User: An arginine sits in a loop at this site on the YhcH/YjgK/YiaL family protein from Pygmaiobacter massiliensis, facing a 93-residue minibinder.

Target: MILDNIAHRDSYRQMADLTQVLEYMAEQTVQTMPEAPMQLREGEVFVNPARFTTKPLEECRFELHRNFADVHYILEGSETIIVADIAETTETTPYNQTQDISFATCTKGVVCTLYPGDFLVCFPQDAHRVGIMQNAPAPVKKLIGKIKM

Starting binder: QVKKVTAKQRRELRELYGPSARAFFRYYKKKGLSIKEAVDEFLMNNSFASQQLLNIFHDDGNDLSDDEAYEQGKEFFEEEVEEVYEEYEEERR

Predicted complex (target, then binder):
Amino acid sequence: MILDNIAHRDSYRQMADLTQVLEYMAEQTVQTMPEAPMQLREGEVFVNPARFTTKPLEECRFELHRNFADVHYILEGSETIIVADIAETTETTPYNQTQDISFATCTKGVVCTLYPGDFLVCFPQDAHRVGIMQNAPAPVKKLIGKIKM
Amino acid sequence: QVKKVTAKQRRELRELYGPSARAFFRYYKKKGLSIKEAVDEFLMNNSFASQQLLNIFHDDGNDLSDDEAYEQGKEFFEEEVEEVYEEYEEERR
Repeated sequence: MILDNIAHRDSYRQMADLTQVLEYMAEQTVQTMPEAPMQLREGEVFVNPARFTTKPLEECRFELHRNFADVHYILEGSETIIVADIAETTETTPYNQTQDISFATCTKGVVCTLYPGDFLVCFPQDAHRVGIMQNAPAPVKKLIGKIKM
Repeated sequence: QVKKVTAKQRRELRELYGPSARAFFRYYKKKGLSIKEAVDEFLMNNSFASQQLLNIFHDDGNDLSDDEAYEQGKEFFEEEVEEVYEEYEEERR
């Protein structure tokens, strides 16, 4: 996993696909946020907008992706994401190949609270429990980069 | 196998259809995808919606697996997307 701020994006210049995602994200504001998927390289590197209300921890699940890494980037609001090694998880659904997803449970993890400008990279080995509220349900506007592995 | 949708489930499902969700589905339909294909793409690219879809249709203590609940929820989501998309198109005319 990588947890950092967009101001430090130059540190990742050796990772071409991540750099492409972070440069796109750095150009966006709440006002310029796309309404639909933005393809940076068709089917391989793209960025999705997401708008949702955070939920209590018990309503949030760990998820895993096999074919893509995620780049979570906060534009407005805040989100808590818990990250765990896939080796520490127990899958509760079979892998859905069409959706590139399975869900899991885990009793361990690193708690990452993201504010505007923060980003979190989750590789396929990084199970991530997303959408967690801090104190109460609240709206979030974010970008989710997808990098084909 | 019970194929009912409560008023609570319908309300929660419609919350997934916010303005951004409608824009995603319009985008995918313009690319020539079926509703089923567009829902698959949306759920692939919006893991919070996938998580909430599973939560809405999960039933504690039932015989349904999470996979079965998810698939039933997906079928209903496909129906709602088509209905909501038609309503949204009419409002913008």

What does the binder replacement D67F do?

Advisor: All structures and outcomes here are computed, with no experiment to confirm them. Binder Asp67, in helix 5, rests on target Pro94. The mutant is more likely to bind, by the model, and becomes the incumbent, the design that further replacements build on. Phenylalanine may suit the nonpolar proline ring better, and binder Ser50 now meets target Phe103.

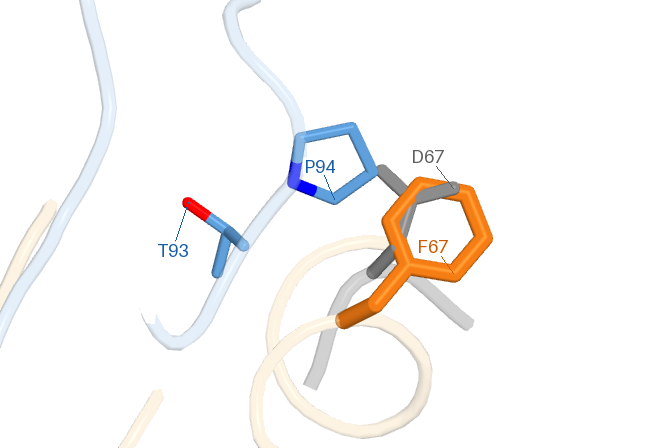
D67F near target Thr93 and Pro94, with the old side chain gray, the new orange and target residues blue. These views use one predicted model apiece and draw its polar contacts as dashes; the text follows the consensus of the predictions, so the two can differ.

User: And L43N?

Advisor: Binder Leu43, in helix 3, lies against target Gln99. Predicted binding becomes far less likely, with no reliable placement. The helix probably needs a nonpolar residue here.

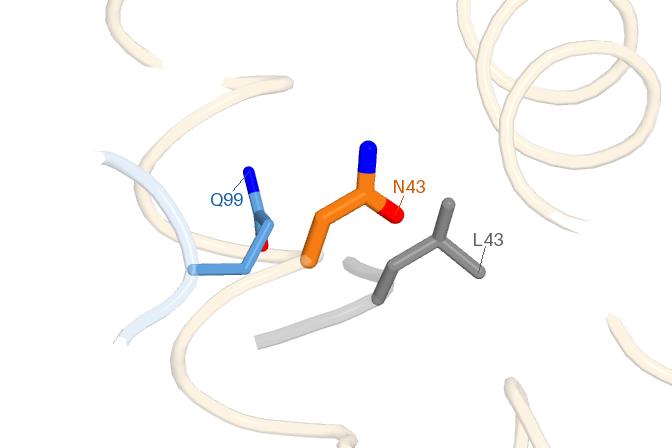
L43N beside target Gln99.

User: What about N46T, S47G and K74E?

Advisor: Binder Ser47, in helix 4, hydrogen-bonds to target Glu63; positions 46 and 74 only graze the target. The model finds this mutant far less likely to bind and cannot settle its position. Glycine removes a hydroxyl and may loosen the helix, though its effect is not isolated.

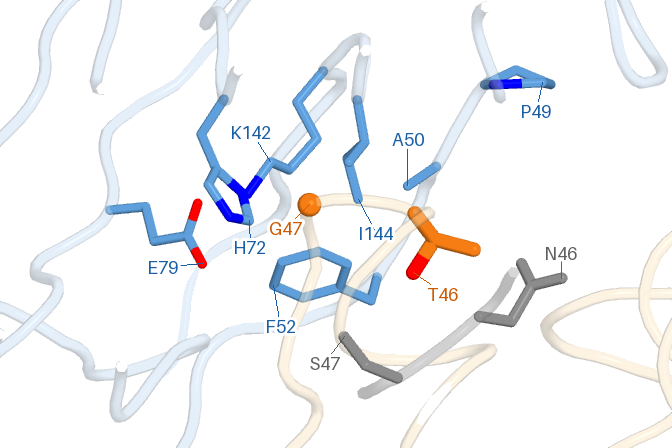
S47G and N46T, overlaid on the earlier pose, near target Pro49, Ala50 and Phe52.

User: F24Y, H58A and F67E?

Advisor: Binder Phe24, in helix 2, touches target Ala36, Pro37, Asn48 and Pro49. Binder His58 brushes target Arg61, and position 67 meets target Pro94. Binding is more likely, by the model, so all three carry forward. Tyrosine gives up target Asn48 but hydrogen-bonds to the Pro49 backbone, a plausible contributor. The alanine makes no lasting contact, and the glutamate keeps target Pro94.

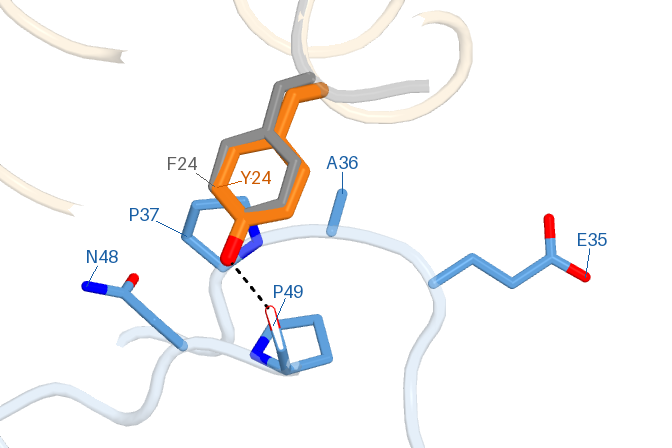
F24Y among target Pro37, Asn48 and Pro49.

User: How do A23V, N55H and E67D fare?

Advisor: Binder Asn55, in helix 4, hydrogen-bonds to target Arg61 and the Glu59 backbone; positions 23 and 67 touch target Glu35 and Pro94. The mutant is predicted to be far less likely to bind. Histidine leans on target Glu59 without either bond, the likeliest cause, since the other two positions keep their partners.

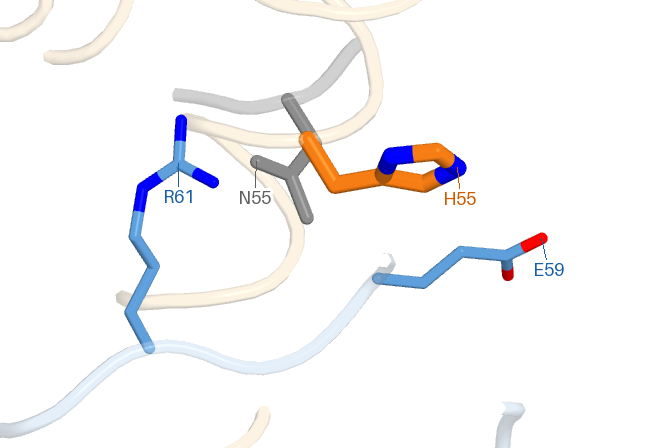
N55H beside target Glu59 and Arg61.

User: L16V, D40N and F48L?

Advisor: Binder Phe48, in helix 4, nestles against target Phe52, Lys55, Val130 and Gly131. Position 40 meets target Thr98 and Gln99, while 16 is peripheral. The modelled chance of binding hardly moves, and the incumbent stays. The asparagine preserves its contacts, and leucine retains target Phe52 and Val130, perhaps enough nonpolar packing.

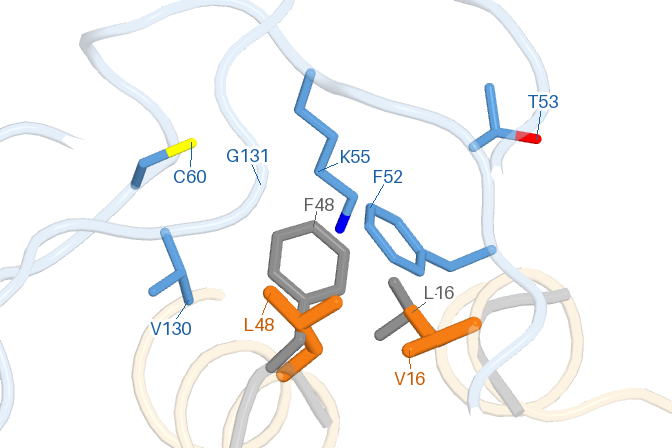
F48L and L16V near target Phe52, Lys55 and Val130.

User: What of M44L, N45L and N55K?

Advisor: In helix 3, binder Met44 touches target Phe68 and Gln99, and binder Asn45 hydrogen-bonds to target Asn48. Position 55 holds target Glu59 and Arg61. By the model, binding is far less likely, and no dependable complex emerges. Losing both asparagines' side-chain bonds could explain it.

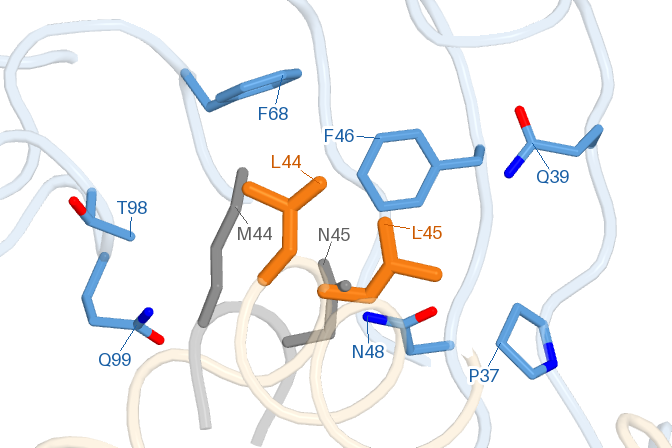
N45L and M44L near target Asn48, Phe68 and Gln99.

User: Y28F, K31E and E67N?

Advisor: Binder Lys31, in helix 2, forms a salt bridge with target Glu42; position 28 skims target Pro37, and 67 meets Pro94. This mutant comes out far less likely to bind. Of the three, only position 67 stays in contact. The charge reversal, which removes the bridge, is the main suspect.

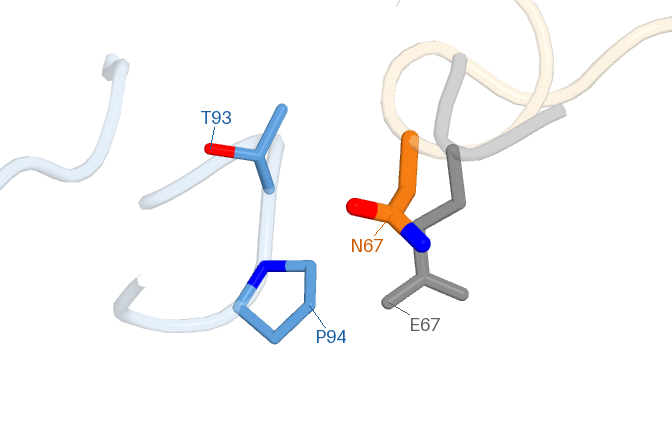
E67N beside target Thr93 and Pro94.

User: And K31R, N45S and Q52D?

Advisor: These positions engage target Glu42, Asn48 and the Glu59 backbone, respectively. The model rates binding less likely. Arginine and serine keep their partners, while aspartate switches to a salt bridge with target Lys55. Binder Tyr27 loses its hydrogen bond to target Gln39, which may contribute.

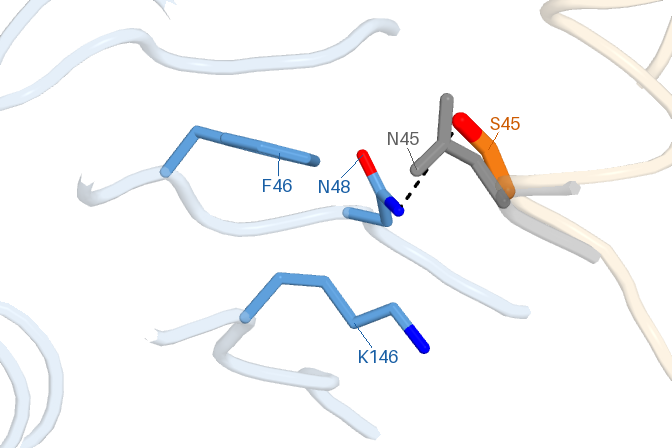
N45S near target Phe46, Asn48 and Lys146.

User: What does L54M do?

Advisor: Binder Leu54, in helix 4, lies against target Arg61 and Phe103. Predicted binding is about as likely as before, so the incumbent stands. Methionine covers the same residues, apparently an equivalent nonpolar filler.

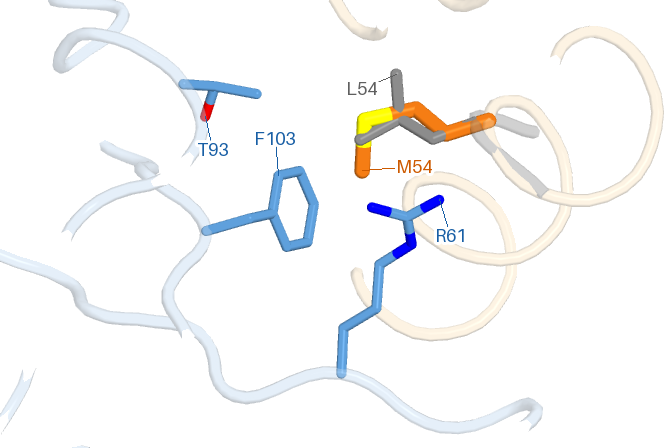
L54M beside target Arg61 and Phe103.

User: S20R, F48R and E67Q?

Advisor: Binder Ser20, in helix 2, grazes target Glu35 and Arg51; position 48 covers the patch around target Phe52, and 67 meets Pro94. Binding becomes far less likely in the model. The glutamine keeps its contact, but the arginines approach target Arg51 and Lys142, suggesting charge repulsion on top of lost packing at 48.

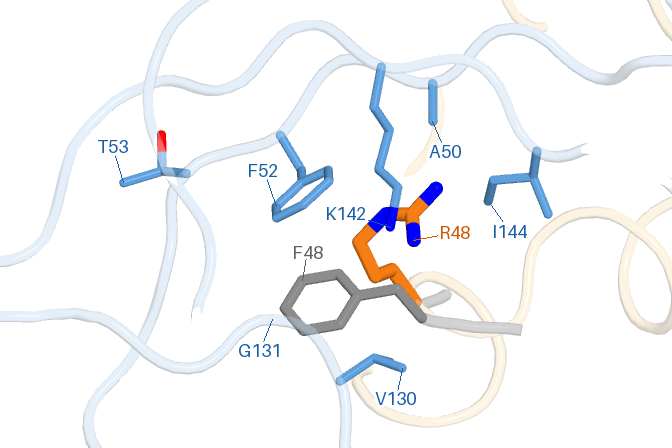
F48R near target Phe52, Val130 and Lys142.

User: L43A, N45L and F48L?

Advisor: Binder Leu43 brushes target Gln99, position 45 bonds to target Asn48, and 48 covers the Phe52 patch. The mutant is far less likely to bind, by the model, and lacks a trustworthy pose. Since leucine at 48 is tolerated in another mutant, suspicion falls on the other two.

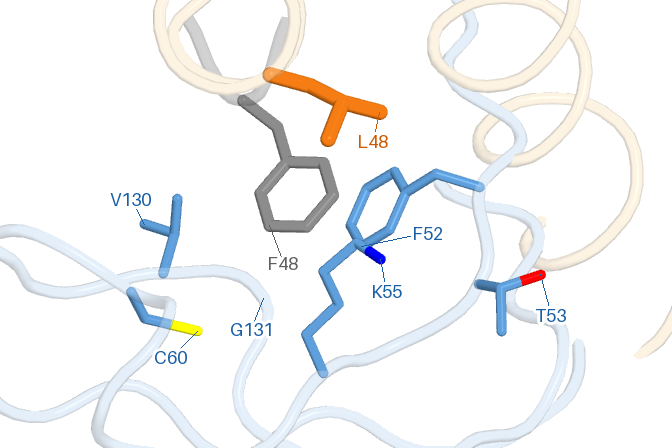
F48L, overlaid on the earlier pose, near target Phe52 and Val130.

User: How about Y70F?

Advisor: Binder Tyr70, in helix 5, touches and hydrogen-bonds to target Gln99. The computed likelihood of binding is essentially unchanged, and tyrosine stays. The ring contact survives without the bond, so the hydroxyl seems dispensable.

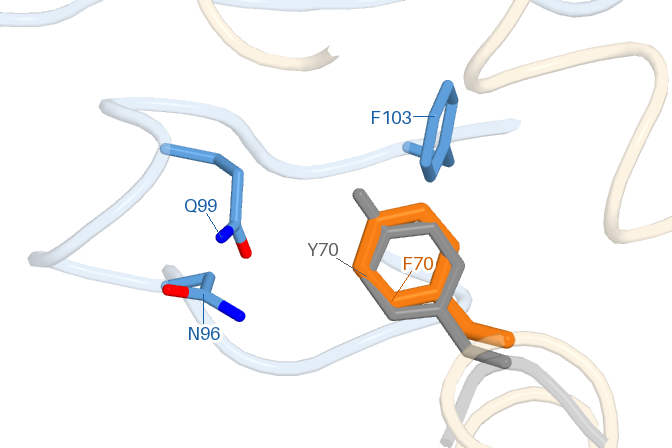
Y70F near target Asn96, Gln99 and Phe103.

User: And N45S alone?

Advisor: Binder Asn45 hydrogen-bonds to target Asn48. With serine, predicted binding is far less likely. Those bonds persist, so the local contacts don't explain it. Elsewhere, contacts with target Gln39, Cys60 and Val130 vanish as others form, suggesting that the shorter side chain shifts the binder.

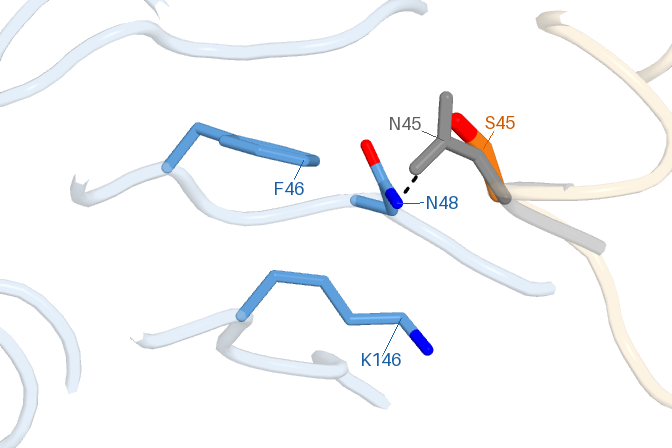
N45S beside target Phe46 and Asn48.

User: L43F, M44K and L54M?

Advisor: Binder Leu43 skims target Gln99, position 44 touches target Phe68 and Gln99, and 54 meets target Arg61 and Phe103. More likely to bind by the model, this mutant becomes the incumbent. Lysine leaves target Phe68 and gains a backbone hydrogen bond with Gln99, and binder Asp40's bond to that glutamine becomes a backbone one. Positions 43 and 54 keep their contacts. Helix 3 may sit better, as L54M alone changes little.

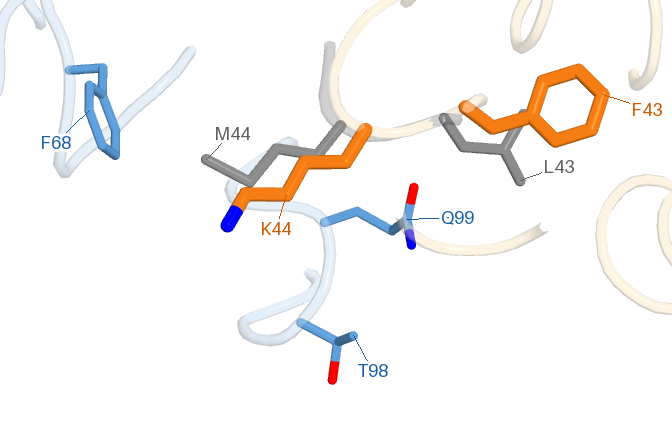
M44K and L43F near target Phe68, Thr98 and Gln99.

User: What about N45Q, F48I and N55Q?

Advisor: The binder's asparagines bond to target Asn48, Glu59 and Arg61, and its Phe48 covers the target's Phe52 patch. The model makes binding far less likely. Binder Gln45 keeps only the backbone bond and touches target Phe46, isoleucine retains target Phe52 and Val130, and binder Gln55 disengages. The longer amides probably misplace their bonding groups.

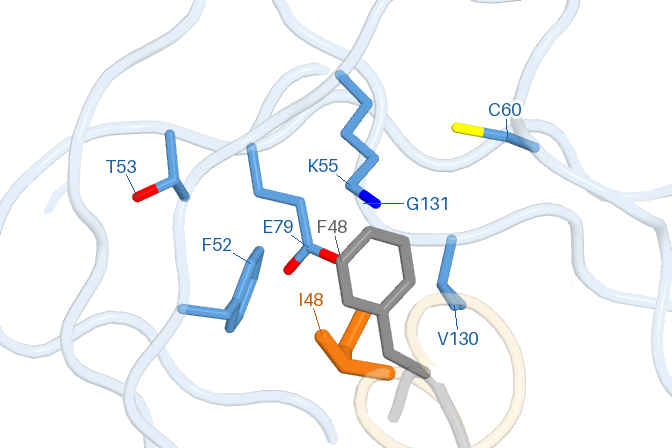
F48I near target Phe52, Lys55 and Val130.

User: K29Y, K31R and Y70F?

Advisor: Binder Lys29, in helix 2, has no stable target partner; positions 31 and 70 engage target Glu42 and Gln99. Modelled binding is about equally likely, leaving the incumbent in place. Position 29 stays free, while the salt bridge and ring contact persist, which seems sufficient.

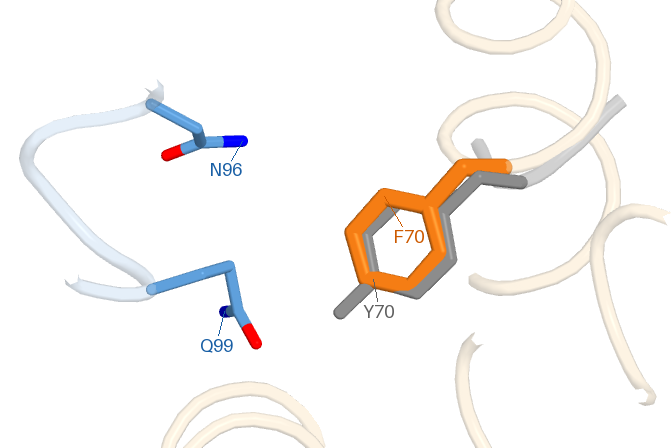
Y70F beside target Asn96 and Gln99.

User: Which design is best overall?

Advisor: The incumbent, carrying F24Y, L43F, M44K, L54M, H58A and D67E, is far more likely to bind than the start, by the model.

Final binder: QVKKVTAKQRRELRELYGPSARAYFRYYKKKGLSIKEAVDEFFKNNSFASQQLMNIFADDGNDLSDEEAYEQGKEFFEEEVEEVYEEYEEERR

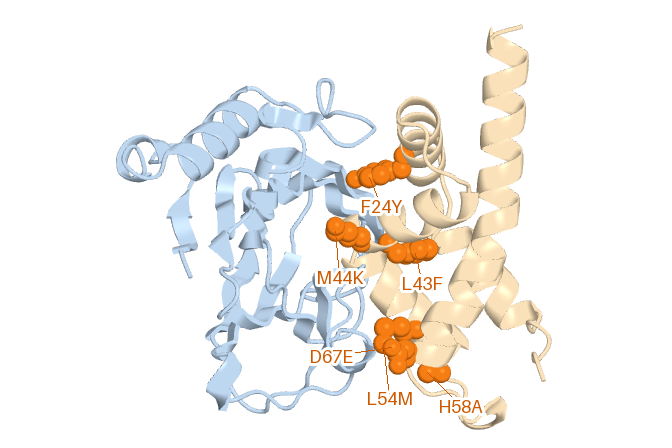
The final complex, target pale blue and binder pale orange, with side chains that differ from the start as orange spheres.

User: What does this target want from a binder?

Advisor: The predictions favor short amides: binder Asn45 against target Asn48 and, judging from combined replacements, binder Asn55 against target Glu59 and Arg61. They favor nonpolar side chains at binder position 48 against target Phe52 and Val130, at 54 against target Arg61 and Phe103, and a bulky one at 43.

Around these, the favored design has tyrosine at 24 reaching the target's Pro49 backbone, a positive charge at 31 for target Glu42, serine at 47 for target Glu63, and backbone bonds plus a ring at 70 for target Gln99. The predictions argue against resizing either asparagine, making 43 small or polar, reversing the charge at 31, or bringing arginines near target Arg51 and Lys142, though among the harmful replacements only L43N and N45S are tested alone.